Biochemist: How does a nanobody grip a site that mixes exposed strand backbone, an aromatic ring, greasy patches and charged side chains? The target is an Mth938-like domain-containing protein from Alphaproteobacteria.

Its sequence is: MALDRSSPHLPRPALIDAYGDGGFRLGDLSHRGSIACLPDGVWAVPAATPDGIGEEVVALVLGSDPPVEILLIGTGLTPWTVPEALRTRLRENGIVVEAMTTGAAVRTWNMLLAERRRVGAVLIAVP

The starting nanobody is: EVQLVESGGGVVQPGGSLRLSCAASGFTSSIYGMYWYRQAAGIERELIASIDEDDDTIYVDSVKGRFTISRDNSENTMYLQMNSLRAEDTGLYYCAKPKNWNFLGPVPARWMDYWGQGTLVTVSS

Co-folded model of the target and the binder:
């Protein structure tokens, strides 16, 4: 399913209140599956693993307004290394990328969003 | 069968210390958070501390700096080290666990799916 920037789950950024059960809770919203949390909204992401983060997800991140300066990749429960090509592409667009477990990424997202940083997060859901 | 069993409660003087344990059994994984709640007489259970799958911890202000939560995954056991105990710390201490969720902040007791039977802590002169 192609990502549609004009059809976000939320048309604004949100703090994450819970994660697990294959999804996320953000205020009154409960979502099953992976998400992208960006400065301009929250979208469903069709990737079940970090390797499934494809061009449509990258385009979503690169298209954020305000622009993303820090991208967190929440990798689920297992280690994952950001491919060099992806890291270079993001850096060329002014984005520093960090991979970590989904739990660590959720906590870092909430902290950086509360500090009004231009953070994005692509978060792989955990069971 | 999933079970949570608390131990380590007792009677202690103000300023004293206790270490509570919560032994978990029947879980297939330790990837979800574990939580300590306290119930004083006439009060609803309140969250006091939690620990998540990355050992990141949350404390309520009234215990911050005095209580330390920890976990031993090899023994499926969570601990609560309680130092500088005060009379207002008297109550039943429960460990609790949600089925499939990790929460980012204080949570009401209604979100927990599994509860221990509680261990009594009495702080008195």
């Amino acid at each position: 399913m192609a990502l549609d920037r004009s059809s976000p789950h939320l048309p604004r950024p949100a703090l994450i209140d819970a994660y697990g059960d294959g999804g996320f809770r953000l205020g009154d919203l409960s979502h099953r599956g992976s998400i992208a949390c960006l400065p301009d909204g929250v979208w469903a992401v069709p990737a079940a693993t970090p390797d499934g983060i494809g061009e449509e997800v990258v385009a979503l991140v690169l298209g954020s307004d305000p622009p993303v300066e820090i991208l967190l990749i929440g990798t689920g429960l297992t280690p994952w290394t950001v491919p060099e090509a992806l890291r270079t592409r993001l850096r060329e667009n002014g984005i520093v990328v960090e991979a970590m477990t989904t739990g660590a990424a959720v906590r870092t997202w909430n902290m950086l969003l509360a500090e009004r940083r231009r953070v994005g997060a692509v978060l792989i859901a955990v069971p | 069968e999933v079970q949570l069993v608390e131990s380590g409660g007792g009677v202690v003087q103000p300023g004293g210390s206790l270490r509570l344990s919560c032994a978990a059994s029947g879980f297939t994984s330790s990837i979800y958070g574990m939580y300590w709640y306290r119930q004083a007489a006439g009060i609803e259970r309140e969250l006091i501390a939690s620990i998540d799958e990355d050992d990141d911890t949350i404390y309520v202000d009234s215990v911050k700096g005095r209580f330390t939560i920890s976990r031993d995954n090899s023994e499926n056991t969570m601990y609560l080290q309680m130092n500088s105990l005060r009379a207002e710390d008297t109550g039943l201490y429960y460990c609790a666990k949600p089925k499939n969720w990790n929460f980012l902040g204080p949570v009401p007791a209604r979100w927990m799916d599994y509860w221990g039977q509680g261990t009594l802590v009495t702080v008195s002169s």

Structural biologist: The structures and the shifts in binding we discuss are all computed, not measured. Numbering runs sequentially along each chain, without an antibody scheme, and residues are the binder's unless we say "target".

At the start, CDR3 forms backbone hydrogen bonds with target Asp17, Tyr19 and Asp21. CDR2 sets acidic side chains around target Arg107, and CDR1 reaches target Leu77 and Pro127. Each variant is made from the running best and compared with it.

Biochemist: Is binding gained or reduced with Asp56Ala/Asn102Trp?

Structural biologist: Asp56 in CDR2 lies against target Arg107 and forms a salt bridge with it. Asn102 in CDR3 rests on target Tyr19, their backbones hydrogen-bonded. Predicted binding is gained by a wide margin, so this becomes the running best.

Ala56 still touches the arginine without the salt bridge, and Trp102 keeps both kinds of contact. Tyr32 gains packing against target Tyr19 and loses it against target Pro127. The indole may cover the target tyrosine better, but either change could be responsible.

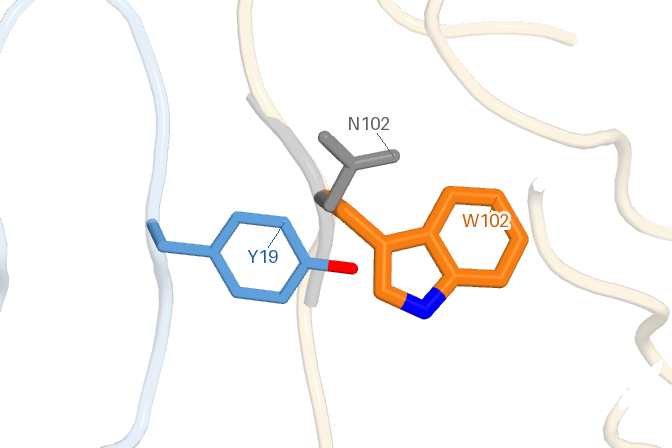
Asn102Trp beside target Tyr19, with the old side chain gray, the new one orange and the target blue. Here and below, any dashes link polar atoms that lie close in one sampled model; the text follows the consensus of the predictions, so the two can differ.

Biochemist: Is Ile58Thr/Trp102His an improvement over the running best?

Structural biologist: Ile58 in CDR2 has no lasting target contact, while Trp102 lies on target Tyr19. No, it's predicted to be a large step backward. His102 keeps those contacts, but Ile31 leaves target Leu77, and Tyr32 loses target Tyr19 and Pro127. A smaller ring may support CDR1 less well, though this pair alone cannot assign blame.

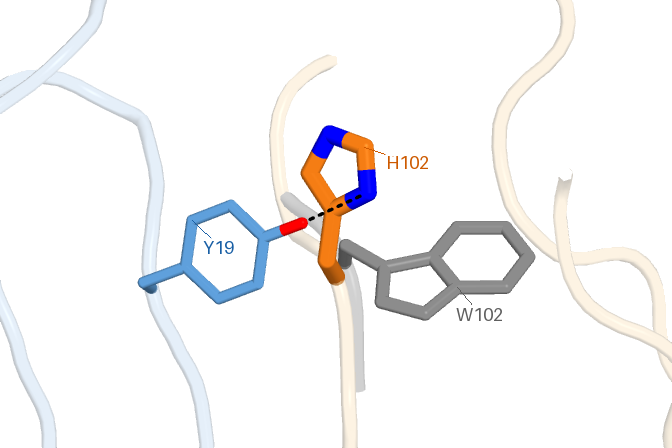
Trp102His beside target Tyr19.

Biochemist: What is the net effect of Tyr32Asn/Trp102His?

Structural biologist: Tyr32 in CDR1 nestles against target Tyr19 and Val126 and hydrogen-bonds to the backbone of target Pro127. Trp102 shares that target tyrosine. The prediction is a large net loss. Asn32 makes no stable contact, and although His102 adds a hydrogen bond to target Tyr19, Ile31, Glu53 and Asp54 all lose contacts. The added bond apparently cannot replace the lost aromatic surface.

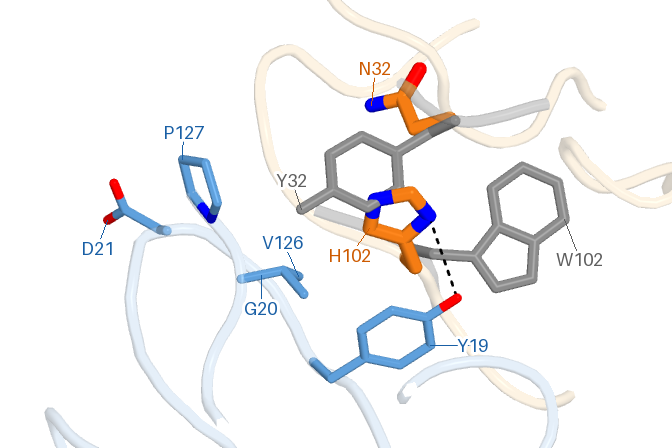
Tyr32Asn/Trp102His with target Tyr19, Val126 and Pro127.

Biochemist: Does Glu53Ser raise or lower binding?

Structural biologist: Glu53 in CDR2 both hydrogen-bonds to target Tyr19 and presses against it. Modelled binding falls sharply. Ser53 has no steady partner, probably because it is too short to do either job.

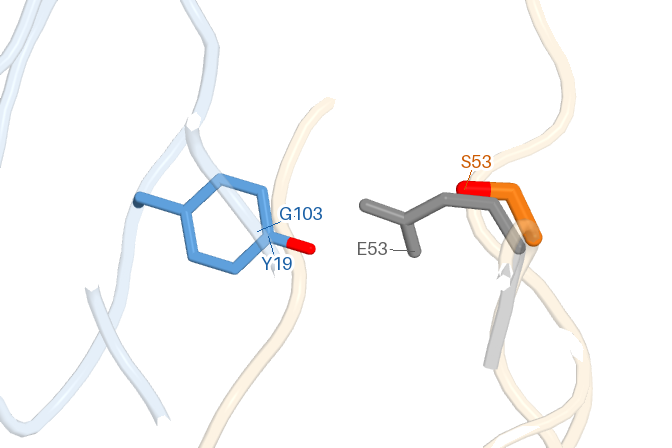
Glu53Ser with target Tyr19 and Gly103.

Biochemist: Does Asp55Gly improve on the running best?

Structural biologist: Asp55 sits in CDR2 without consistently touching the target. No, it's a predicted step backward. Glycine makes no steady contact either, so the contacts don't explain this. It might loosen the loop.

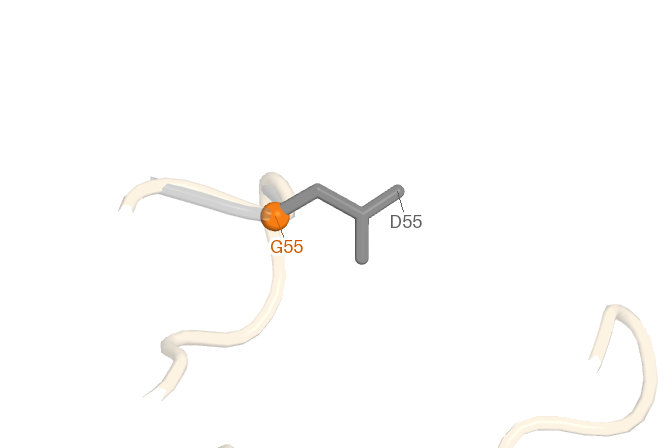
Asp55Gly, with no target residue near enough to draw.

Biochemist: What does Tyr32Val/Asp52Glu do overall?

Structural biologist: Tyr32 spans target Tyr19, Val126 and Pro127, and Asp52 in CDR2 forms a salt bridge with target Arg107. The computed result is a heavy net loss. The binder can no longer be placed reliably, so I can neither describe new contacts nor separate the missing ring from the longer acid.

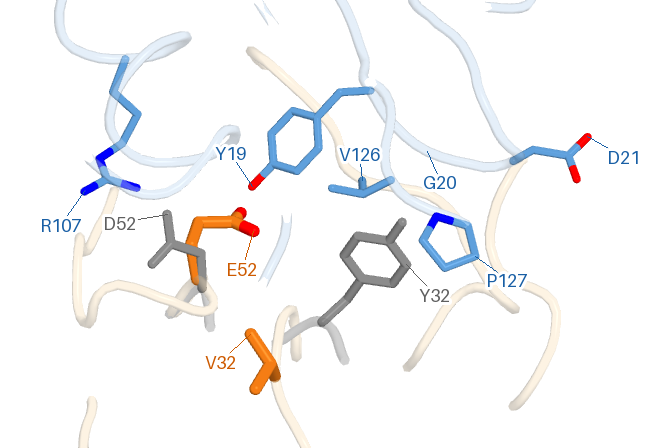
Tyr32Val/Asp52Glu laid onto the earlier design's pose, with target Tyr19, Arg107, Val126 and Pro127.

Biochemist: Is binding gained or reduced with Gly33Ala?

Structural biologist: Gly33 follows Tyr32 in CDR1 and has no regular target contact. Predicted binding is greatly reduced, and the docking becomes uncertain. Contacts offer no explanation, but there may be no room for a methyl group, or the loop may need glycine's backbone angles.

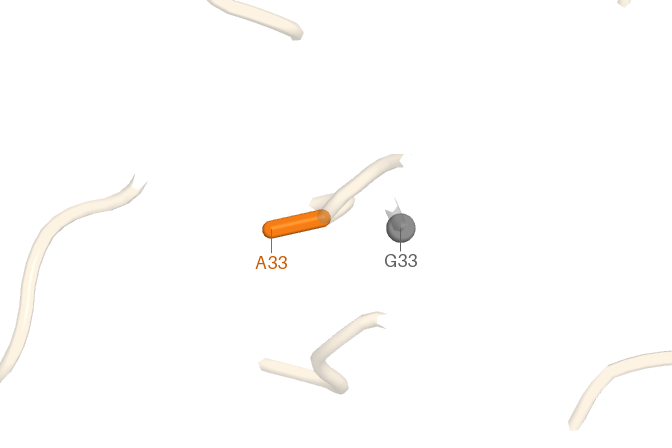
Gly33Ala, with no target residue in drawing range.

Biochemist: Would Glu53Ile be an improvement?

Structural biologist: It replaces the glutamate that leans on and hydrogen-bonds to target Tyr19. No, expected binding is far weaker. Ile53 only grazes target Tyr19 and Leu77, and Ile31 loses that leucine. A branched hydrocarbon cannot supply the hydrogen bond and seems to fit poorly too.

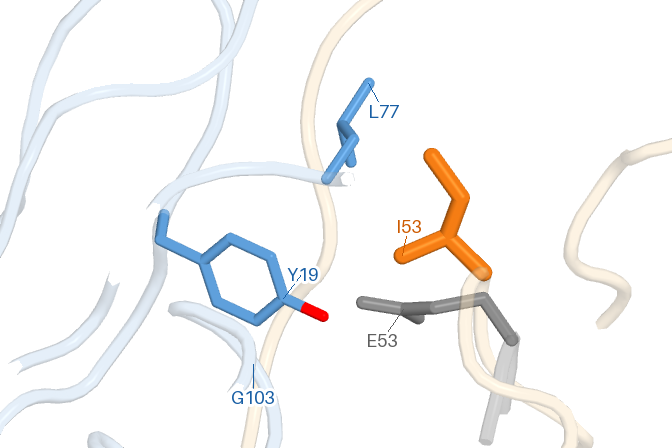
Glu53Ile with target Tyr19, Leu77 and Gly103.

Biochemist: What is the net effect of Ile58Thr alone?

Structural biologist: Ile58 has no steady partner on the target. The prediction is a net gain, so Thr58 joins Ala56 and Trp102 in the running best. Threonine has no partner either, leaving the gain unexplained by contacts, though a polar group may suit this spot. It does suggest that Trp102His causes the loss when the two are paired.

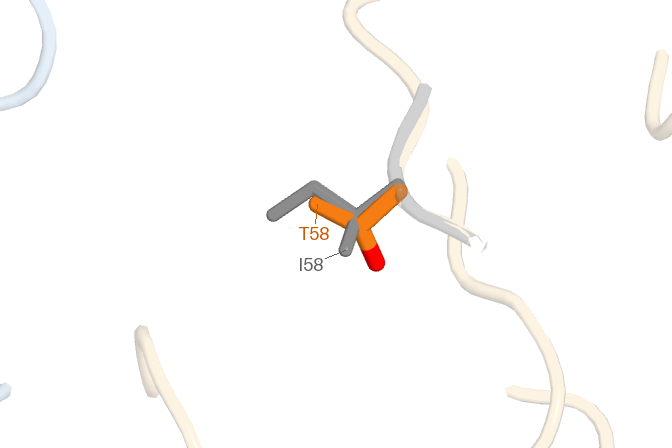
Ile58Thr, with no target residue close enough to show.

Biochemist: Does binding rise or fall with Glu53Trp/Phe103Tyr?

Structural biologist: Glu53 engages target Tyr19, and Phe103 in CDR3 covers target Ala18. Computed binding falls steeply. Tyr103 keeps its contact, while Trp53 hydrogen-bonds to target Tyr19 but lies against target Leu77 and Thr101. Asp52 gains a hydrogen bond to target Tyr19, yet Tyr32 and Leu104 come off that ring, and Asp54 loses target Thr101. The bulky indole may displace its neighbours, although Tyr103 could contribute.

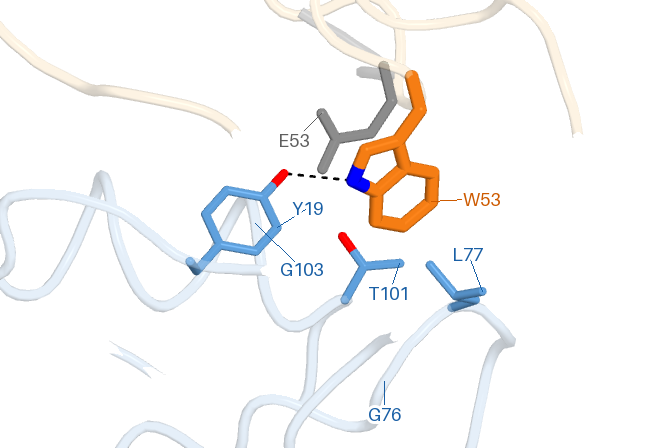
Glu53Trp with target Tyr19, Leu77 and Thr101.

Biochemist: Does Asn100Ile/Trp102Tyr beat the running best?

Structural biologist: Asn100 and Trp102 in CDR3 sit against target Asp21 and Tyr19 respectively, each bonded backbone to backbone. No, it's a major predicted setback, with no trustworthy bound arrangement. The new side chains may unsettle that backbone pairing, but neither change is isolated.

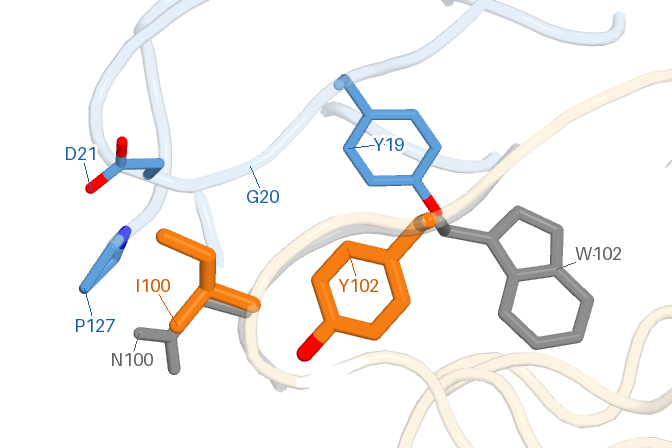
Asn100Ile/Trp102Tyr with target Tyr19, Gly20, Asp21 and Pro127.

Biochemist: Where does Ile31Ser leave binding?

Structural biologist: Ile31 in CDR1 rests against target Leu77 and Pro127. A large net loss is predicted, and the complex has no dependable geometry. Small, polar serine presumably cannot cover that nonpolar patch.

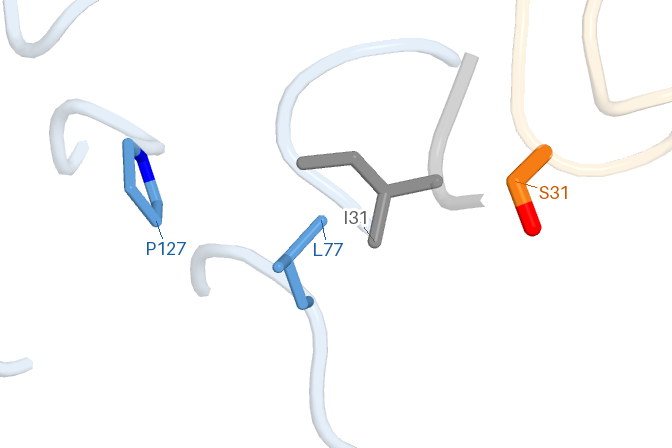
Ile31Ser with target Leu77 and Pro127.

Biochemist: Is binding gained or reduced with Asp52Tyr?

Structural biologist: Asp52 pairs its charge with target Arg107. Modelled binding is much reduced. Tyr52 merely brushes target Tyr19 and Arg107, and CDR1 loses contacts with target Leu77, Tyr19 and Pro127. Both lost charge and added bulk probably matter.

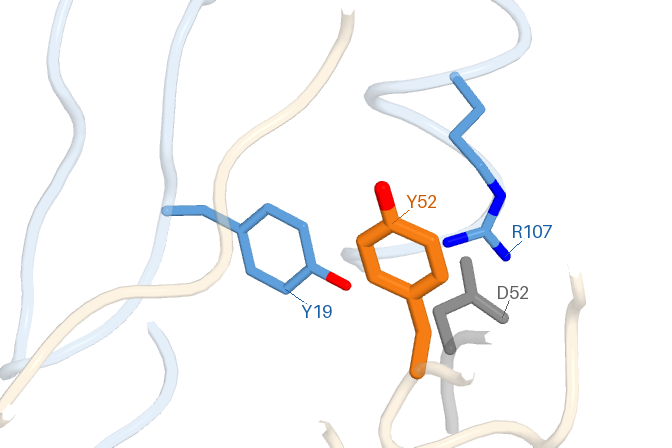
Asp52Tyr with target Tyr19 and Arg107.

Biochemist: Is Tyr32Ser an improvement?

Structural biologist: Tyr32 touches target Tyr19 and Val126 while bonding to the backbone of target Pro127. No, it's predicted to be far worse, and no convincing placement emerges. Serine keeps a hydroxyl, but likely lacks the reach and surface that the ring provides.

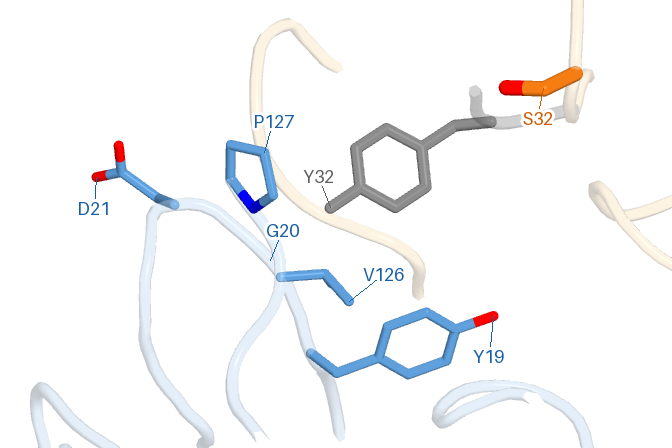
Tyr32Ser laid onto the earlier design's pose, with target Tyr19, Val126 and Pro127.

Biochemist: And the net effect of Tyr32Leu?

Structural biologist: The same packing and hydrogen bond are at stake. The computed net loss is large. Leu32 only skims target Tyr19, Leu77 and Val126, and Ile31 slips off target Leu77. Hydrophobicity alone seems insufficient, so the position probably needs tyrosine's shape and polar tip together.

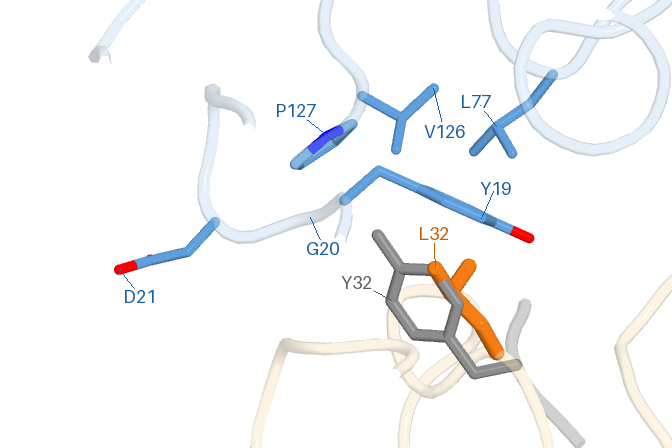
Tyr32Leu with target Tyr19, Leu77, Val126 and Pro127.

Biochemist: Does Asp54Ala/Trp102Phe strengthen or weaken binding?

Structural biologist: Asp54 in CDR2 hydrogen-bonds to target Thr101 and forms a salt bridge with target Arg107, while Trp102 lies on target Tyr19. Predicted binding weakens greatly. Ala54 has no lasting contact, whereas Phe102 retains the packing and backbone bond. That points toward the missing carboxylate, but the smaller ring may also cost something.

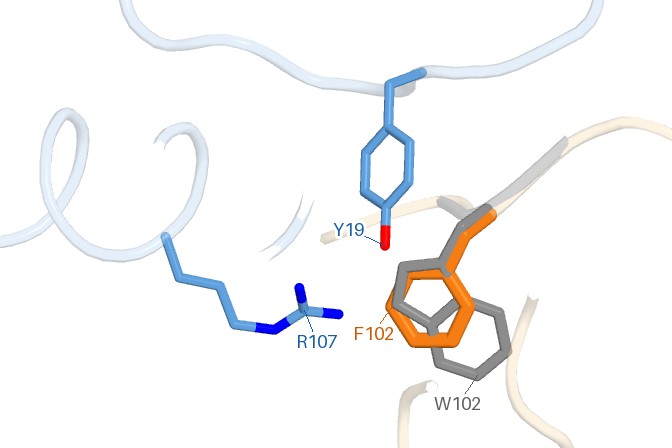
Trp102Phe with target Tyr19 and Arg107.

Biochemist: Which design comes out best overall?

Structural biologist: The one carrying Asp56Ala/Ile58Thr/Asn102Trp. It is predicted to bind far better than the start, with a confidently modelled interface.

Its sequence is: EVQLVESGGGVVQPGGSLRLSCAASGFTSSIYGMYWYRQAAGIERELIASIDEDDATTYVDSVKGRFTISRDNSENTMYLQMNSLRAEDTGLYYCAKPKNWWFLGPVPARWMDYWGQGTLVTVSS

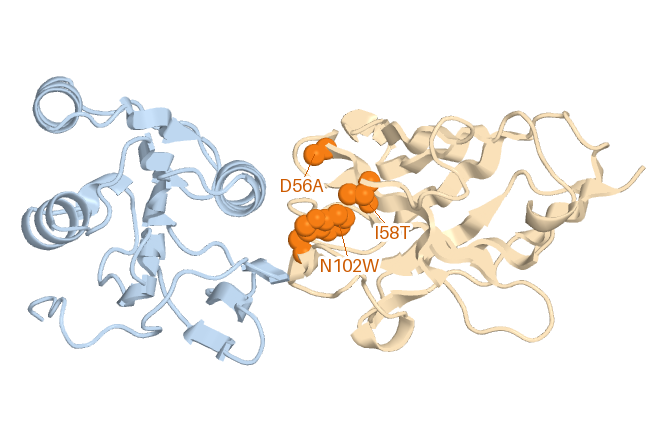
The whole final complex, with the target pale blue, the binder pale orange and the side chains that differ from the start as orange spheres.

Biochemist: So what does this target want from a binder?

Structural biologist: The predictions favor surrounding target Tyr19 from all three loops. In CDR3, Asn100, Trp102 and Leu104 pair with the target's backbone, Trp101 spreads across its strands, and Phe103 covers target Ala18. Tryptophan looks preferable at 102, although that position never changes alone, and 101 and 104 are never varied.

In CDR1, they favor hydrophobic Ile31 against target Leu77 and Pro127, tyrosine at 32 for both packing and hydrogen bonding, and glycine at 33. In CDR2, they favor short acids at 52 and 54 facing target Arg107, and glutamate at 53 reaching target Tyr19. The salt bridge from 56 appears dispensable, while Asp55 and Thr58 are preferred despite making no steady contact.

They argue against shrinking the side chains around target Tyr19, putting bulky rings at 52 or 53, and assuming that a residue is free to change just because it doesn't touch the target.